The target was a protein from Thermoprotei containing a phosphomevalonate dehydratase small subunit-like domain. Its site was a mostly helical surface of hydrophobic and hydroxyl-bearing side chains, with charged residues on a nearby strand and loops.

Target sequence: MVIKYRIRTIVEGDVEGKGLVINQAVSFLGDLDPKNGVLLGKYLVKDLILFIPYGKGSTVGSYVIYGLKKYGNSPKAIVMSSADAVTITGCILADIPLFDGLPIEFFKKERMIERVRIKDNICEVFE

The binder was a nanobody, with this starting sequence: QVQLQESGGGLVQAGGSLRLSCAASGRNLRLVNVAWFRQTPGKEREFVAAIFAEDGATLYADSVKGRLTISRGNAKNTVSLQMNVLKPDDTAVYYCAAAILGDGRYSAYWGQGTQVTVSS

Here is the predicted structure of the unmutated complex.
């Protein structure tokens, strides 16, 4: 079963892979360990397509996002409901594809998605 | 619509210097995080340097530490990249990029690029 969502491209990149949906706002400074690539103390983010509804917290979170690139732990992409300046800056620095425009209801339940494909402002979710 | 524009590129001999500038149309960059990238044909775009608005902190790629300096210009509208002791390997198109608020949401903006050519 595939559901297609129209999204806005902020940092370009065609990607395909497994998705991880987070059902809460993320403070990159507080919730992400870039050296080990661990989000919320439990998720390895490398090579996943991360779905995060909103970012929150300190503007220095952009350094933390850049740290994912530096330590070789980058996700394939980040997809949000509405992107903020900290996340955008971090993704520009790290060259991590970044998108927003998903309805907030998409993030209602924390879950893994077996296959996600992003191309041409369309996010295809297979679940 | 906001547009970024780079300037200051050109031809320089190895060991020389150039100063690049990034400006936004109709807007100053004082309160904006700005990053510089460079790209040679057939290769991926490479991060060079960034300057952050909140604390003025700077970040540099390891390949350019000690030779390049990112700073805000005296005018509120620009961010500069001072490039010293240039090497042929620094030859690339240099781009600035920024996250800027427009129409109630943030977007990423890229300049058109400025060519830097370093001859031996």
């Amino acid at each position: 079963m595939v559901i297609k969502y129209r999204i806005r491209t902020i940092v370009e990149g065609d990607v395909e892979g497994k998705g991880l949906v987070i059902n809460q706002a993320v403070s990159f400074l507080g919730d992400l360990d870039p050296k080990n690539g661990v989000l919320l103390g439990k998720y390895l983010v490398k090579d996943l397509i991360l779905f995060i509804p909103y970012g929150k917290g300190s503007t220095v979170g952009s350094y933390v996002i850049y740290g994912l690139k530096k330590y070789g732990n980058s996700p394939k992409a980040i997809v949000m409901s509405s992107a903020d300046a900290v996340t955008i800056t971090g993704c520009i620095l790290a060259d991590i594809p970044l998108f927003d425009g998903l309805p907030i209801e998409f993030f209602k339940k924390e879950r893994m998605i077996e296959r996600v494909r992003i191309k041409d402002n369309i996010c295809e979710v297979f679940e | 619509q906001v547009q970024l524009q780079e300037s200051g590129g050109g031809l320089v001999q190895a060991g020389g210097s150039l100063r690049l500038s990034c400006a936004a149309s109709g807007r100053n960059l004082r309160l904006v995080n700005v990053a510089w990238f460079r790209q040679t044909p057939g290769k991926e775009r490479e991060f060079v340097a960034a300057i952050f608005a909140e604390d003025g902190a700077t970040l540099y790629a390891d390949s350019v530490k000690g030779r390049l300096t990112i700073s805000r210009g005296n005018a509120k509208n620009t961010v500069s990249l001072q490039m010293n002791v240039l090497k042929p390997d620094d030859t690339a198109v240099y781009y600035c990029a920024a996250a800027i608020l427009g129409d109630g949401r943030y977007s990423a903006y890229w300049g058109q690029g400025t060519q830097v050519t370093v001859s031996s």

Residues are numbered sequentially along each chain, not by an antibody scheme. The target's helices presented T59, S62, Y63 and Y66 in one stretch, and A85, I88, T89, I92 and L93 in another. A strand supplied R8, and loops supplied A83, D84 and D95. The binder met this surface with its framework and all three complementarity-determining regions (CDRs).

Each candidate was made by mutating the template, meaning the best design up to that point. However reasonable they seem, the structures and binding effects described here were computed, not measured.

## Candidate 1: A98->F

Binder A98, in CDR3, only grazed target I92. With A98->F, predicted affinity decreased sharply, and the starting design remained the template. No reliable binding pose emerged, possibly because a phenyl ring could not fit where a methyl group had sat.

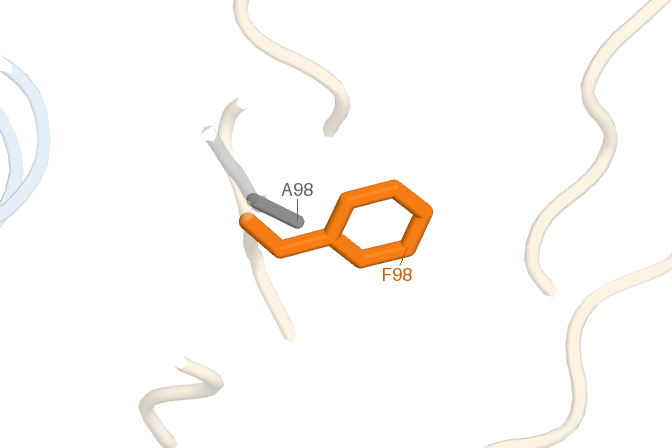
The A98->F mutation, with the old side chain gray and the new one orange; target residues, blue in close-ups, are too distant to appear here. These views use one predicted model apiece and draw its polar contacts as dashes; only those that persist from model to model count as bonds in the text.

## Candidate 2: D55->G

D55->G removed a CDR2 side chain that lay at the fringe of target V60 and Y63. The mutation was predicted to be advantageous and was carried forward in the template.

G55 made no lasting contact with the target. Elsewhere, binder A99 gained packing against target A85, and binder E44 no longer sat near the like-charged target D95. The benefit may have been indirect: glycine could have let the loop relax, or spared a carboxylate from losing water beside hydrophobic groups.

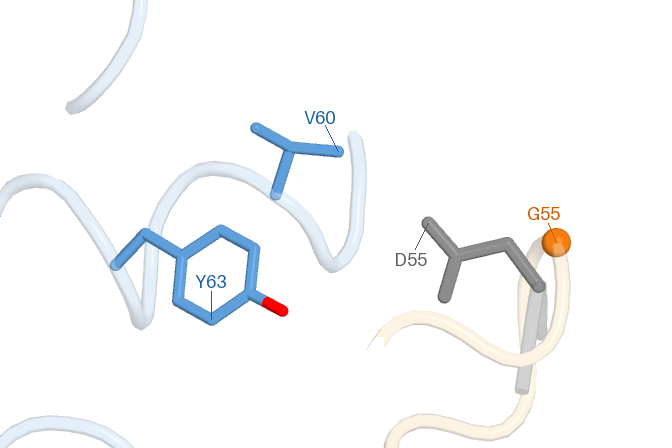
D55->G beside target V60 and Y63.

## Candidate 3: R105->K and S107->D

Both CDR3 positions faced target R8. Binder R105 lay against it despite their shared positive charge, and S107 formed a hydrogen bond with it. Predicted affinity decreased with R105->K and S107->D, and neither was kept.

K105 retained the packing and the like-charge pairing, while D107 formed a salt bridge with R8. Binder E44 also returned to the vicinity of target D95. These contacts did not clearly explain the loss, although a salt bridge may fail to repay the cost of desolvating its charges.

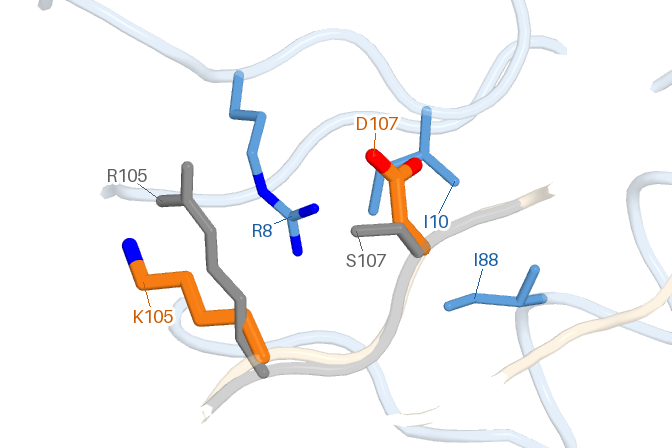
R105->K and S107->D with target R8, I10 and I88.

## Candidate 4: Y106->Q

In CDR3, Y106 rested on target D84 and A85 and made a backbone hydrogen bond with target R8. Y106->Q was predicted to be damaging, so the tyrosine stayed.

Q106 reached the same partners. However, binder A99 lost its contact with target A85, binder A108 gained one with target I10, and binder E44 again approached target D95. A flexible amide probably supported this part of the loop less well than a broad, rigid ring.

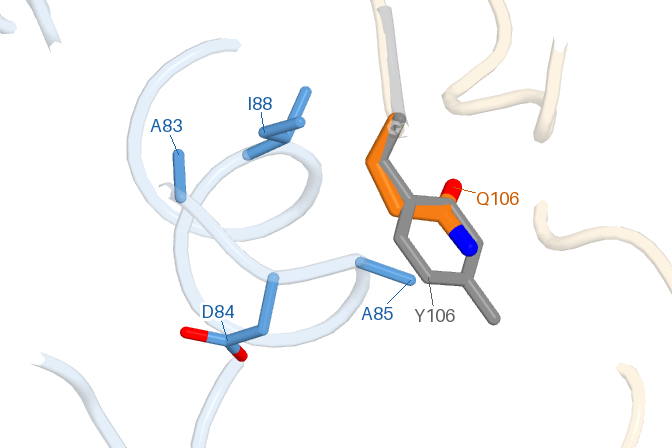
Y106->Q near target A83, D84, A85 and I88.

## Candidate 5: F52->E

The CDR2 residue F52 nestled against target S62, Y63 and L93. F52->E brought a large decrease in predicted affinity and was discarded. The variant could not be placed on the target with confidence. Glutamate likely gave up the ring's packing while bringing a charge into partly hydrophobic surroundings.

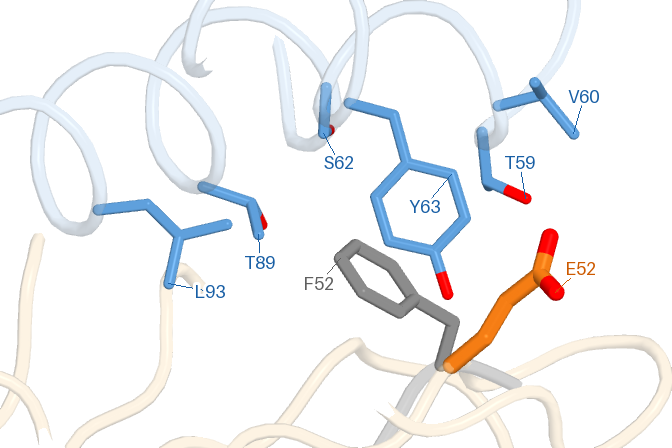
F52->E among target T59, S62, Y63, T89 and L93.

## Candidate 6: N33->D and A99->V

N33 in CDR1 lay against target T89 and formed a hydrogen bond with it, while A99 in CDR3 touched target A85 and I88. With N33->D and A99->V together, predicted affinity increased, and both joined G55 in the template.

D33 preserved the interactions with T89, and V99 reached T89 as well as A85 and I88. Binder F52 also gained contact with T89, although binder E44 was back near target D95. Closer packing around the threonine was a plausible source of the gain, but neither mutation was tested alone.

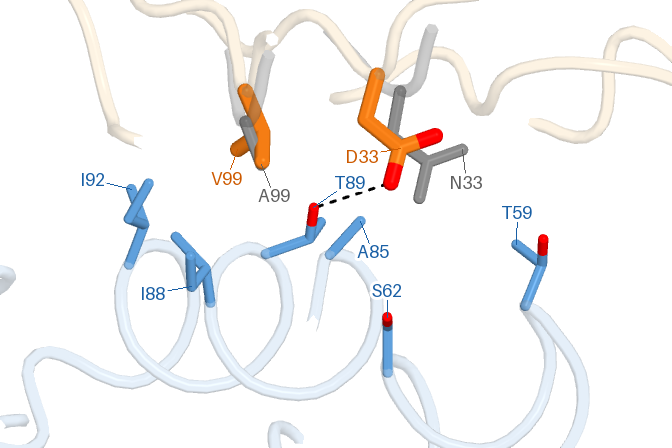
N33->D and A99->V with target A85, I88, T89 and I92.

## Candidate 7: A50->V

A50->V enlarged a CDR2 side chain whose methyl group met target L93. It was predicted to be severely damaging, and the template kept alanine. No dependable pose was found, suggesting that the space beside L93 was too tight for a branched side chain.

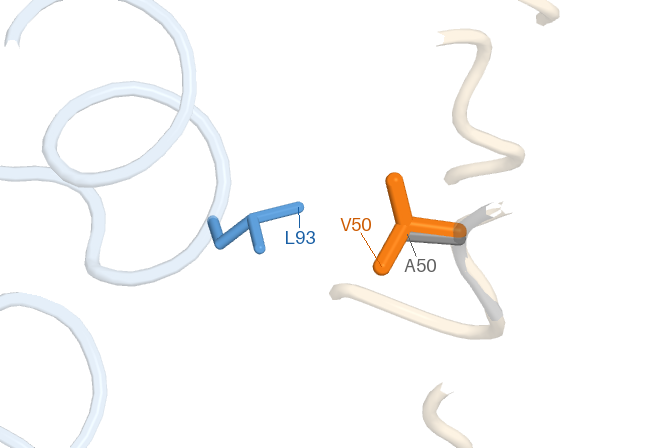
A50->V next to target L93.

## Candidate 8: F52->L and Y106->R

In the template, binder F52 now contacted target T59, S62, Y63, T89 and L93. Binder Y106 still lay on target D84 and A85, with its backbone hydrogen bond to R8. Combining F52->L with Y106->R decreased predicted affinity greatly, and the pair was dropped.

The complex had no well-defined arrangement. Removing both aromatic rings may have weakened separate patches at once, and the new arginine may have been repelled by target R8. The effects could not be separated.

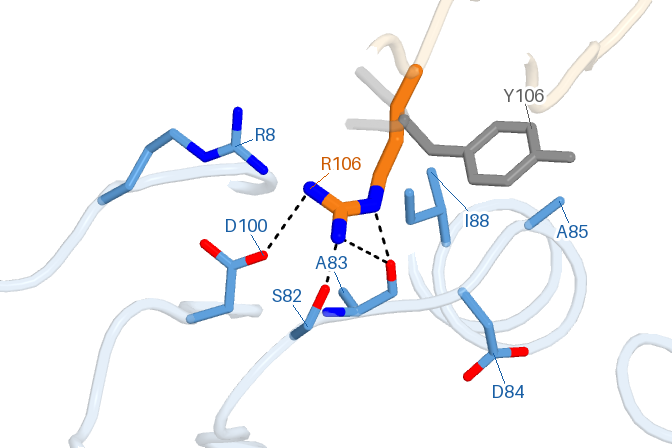
Y106->R with target R8, A83, D84, A85 and I88.

## Candidate 9: F52->S

F52->S put a small polar group in place of the CDR2 ring that spanned both helical stretches, from target Y63 to L93. Predicted affinity decreased steeply, leaving the template unchanged. The binder adopted a different pose, in which S52 only brushed target T59 and V60. Serine was probably too small to hold the original orientation.

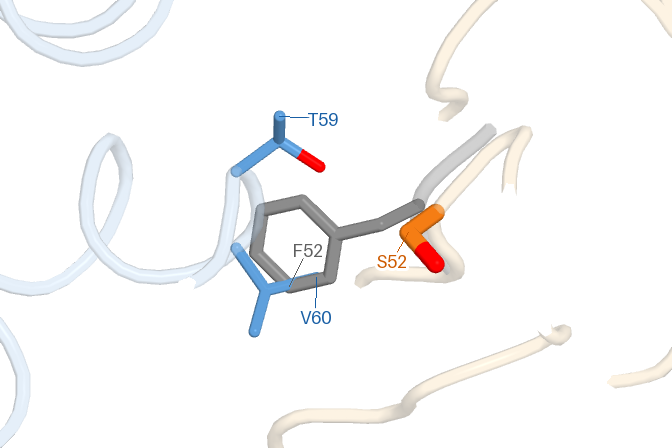
F52->S near target T59 and V60.

## Candidate 10: A50->Y and A57->L

Within CDR2, A50 sat against target L93 and A57 made glancing contact with target Y63. The combination of A50->Y and A57->L was predicted to be highly damaging and was not retained.

No convincing pose resulted. Crowding at position 50 would agree with the earlier valine result, though a contribution from L57 could not be excluded.

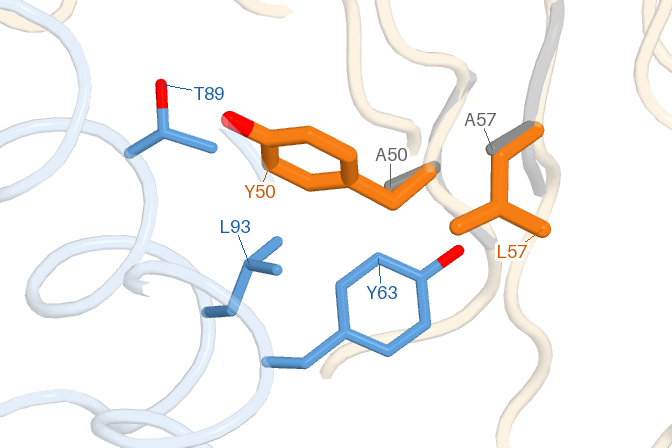
A50->Y and A57->L with target Y63, T89 and L93.

## Candidate 11: D33->M

D33->M replaced the CDR1 carboxylate that touched target T89 and was hydrogen-bonded to it. Predicted affinity decreased, and aspartate remained in the template.

M33 lay against target T89 and I92 but made no hydrogen bond. Binder F37 and A50 both lost contact with target L93, and separating binder E44 from target D95 did not make up the difference. The threonine hydroxyl seemed better served by a short polar partner than by added hydrophobic bulk.

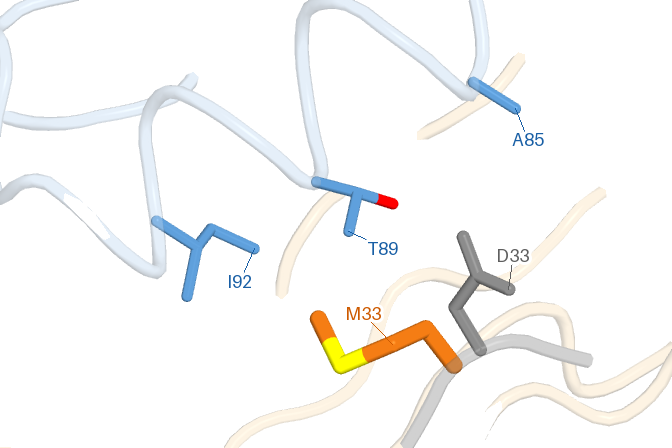
D33->M beside target A85, T89 and I92.

## Candidate 12: F52->H

F52->H exchanged the CDR2 phenyl ring, seated among target T59, S62, Y63, T89 and L93, for an imidazole. The mutation was predicted to be strongly damaging and was set aside.

H52 kept only T59 and Y63 as partners, and the backbone hydrogen bond between binder T58 and target Y63 disappeared. The smaller, more polar ring apparently could not bridge across to T89 and L93.

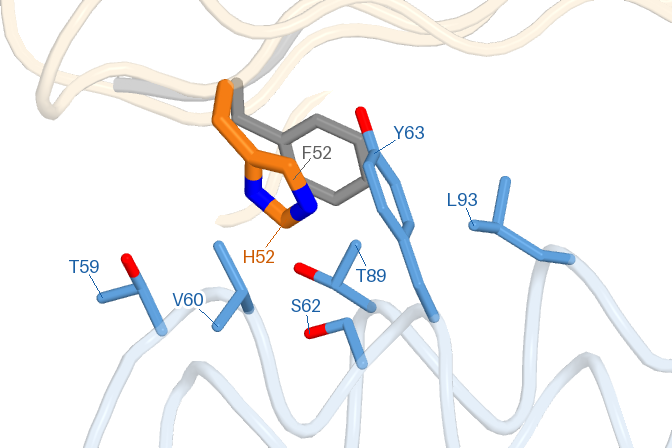
F52->H among target T59, S62, Y63, T89 and L93.

## Candidate 13: F52->L and L59->F

F52->L and L59->F swapped two CDR2 side chains, the ring between target Y63 and L93 and the leucine against target Y66. A large decrease in predicted affinity followed, and the template stood.

No trustworthy pose was obtained. A ring at position 59 apparently could not replace the one at 52. Both candidates carrying L52 fared similarly, which cast suspicion on that mutation without isolating it.

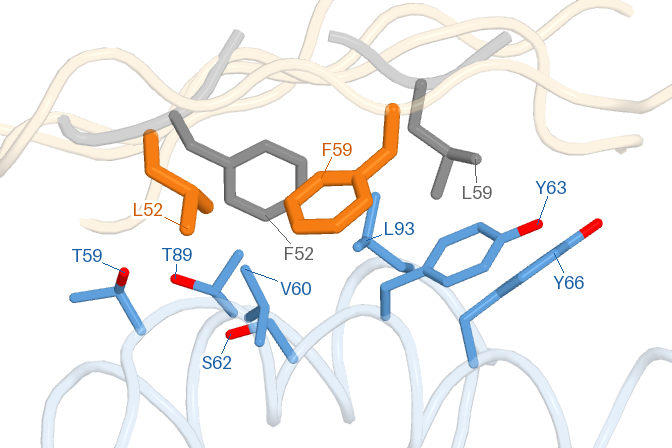
F52->L and L59->F with target S62, Y63, Y66, T89 and L93.

## Candidate 14: F52->Y

F52->Y added a hydroxyl to the CDR2 ring that contacted target T59, S62, Y63, T89 and L93. Predicted affinity decreased sharply, so phenylalanine was retained.

Y52 merely skimmed T59, S62 and Y63. Binder A50 lost its packing with target L93, and binder T58 lost its backbone hydrogen bond with target Y63. The hydroxyl probably found neither room nor a suitable partner, displacing the ring and its loop.

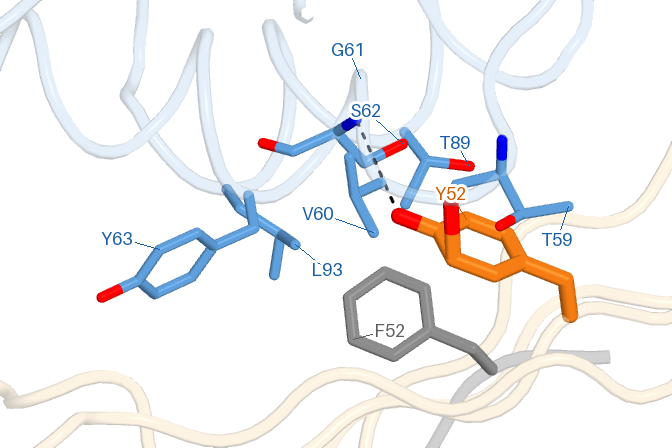
F52->Y among target T59, G61, S62, Y63, T89 and L93.

## Candidate 15: Y106->P

Y106->P altered both the side chain and the backbone of a CDR3 residue that used the former to meet target D84 and A85, and had a backbone hydrogen bond with R8. It was predicted to be very damaging and was not adopted.

The binding pose was left uncertain. Proline lacks an amide hydrogen and restricts the main chain, so it may have distorted the loop besides removing the aromatic surface.

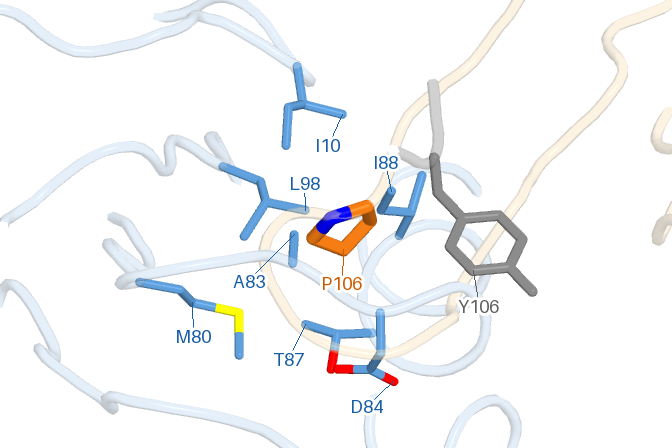
Y106->P near target I10, A83, D84 and I88.

## Candidate 16: V99->I and Y106->K

In CDR3, V99 fitted against target A85, I88 and T89, while Y106 engaged target R8, D84 and A85. With V99->I and Y106->K, predicted affinity decreased greatly, and neither entered the template.

No pose could be assigned reliably. Isoleucine may have overfilled the space that valine occupied, or lysine may have been a poor substitute for the ring, as glutamine had been.

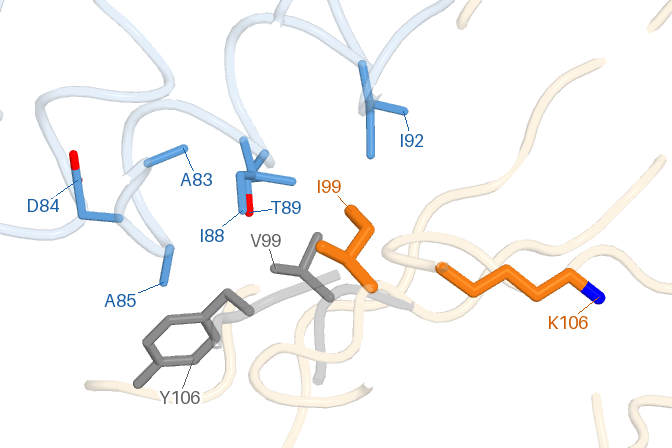
V99->I and Y106->K with target D84, A85, I88 and T89.

## The resulting design and the target's preferences

The best design was candidate 6, which carried N33->D, D55->G and A99->V. Its predicted affinity was far above that of the starting nanobody, and its interface was modelled with confidence.

Final sequence: QVQLQESGGGLVQAGGSLRLSCAASGRNLRLVDVAWFRQTPGKEREFVAAIFAEGGATLYADSVKGRLTISRGNAKNTVSLQMNVLKPDDTAVYYCAAVILGDGRYSAYWGQGTQVTVSS

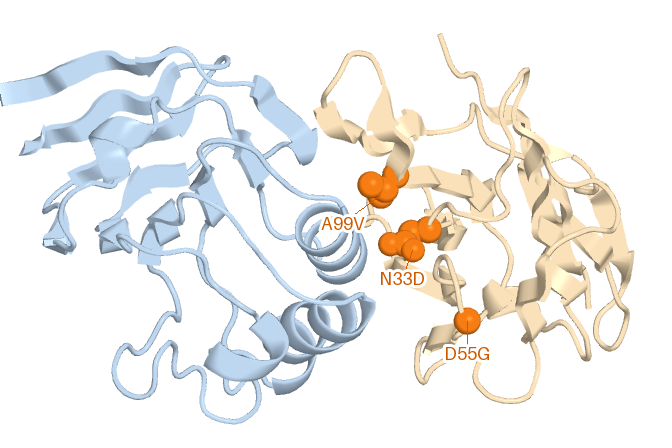
The whole final complex, with the target pale blue, the binder pale orange and the side chains that differ from the start shown as orange spheres.

The predictions favored a close hydrophobic fit across the target's helices, built around phenylalanine at binder position 52. Glutamate, serine, histidine and even tyrosine were each predicted to be severely damaging there. Around that ring, framework residues F37, F47 and W110 together covered target Y66, I92 and L93. Binder L59 also met Y66, and T58 made a backbone hydrogen bond with target Y63, though none of these supporting positions was mutated alone.

Near target T89, the favored combination was a short hydrogen-bonding residue at binder position 33 and valine at 99. Small residues were preferred at 50 and 98 (alanine) and at 55 (glycine). Tyrosine was the best residue tried at 106, where it lay on target D84 and A85 and kept a backbone hydrogen bond with R8.

The predictions argued against adding bulk at binder positions 50 and 98, giving up the hydrogen bond at 33, or replacing the rings at 52 and 106. Charge pairing alone was a poor guide: a candidate with a new salt bridge to target R8 lost predicted affinity, whereas the best design kept like charges near both R8 and D95.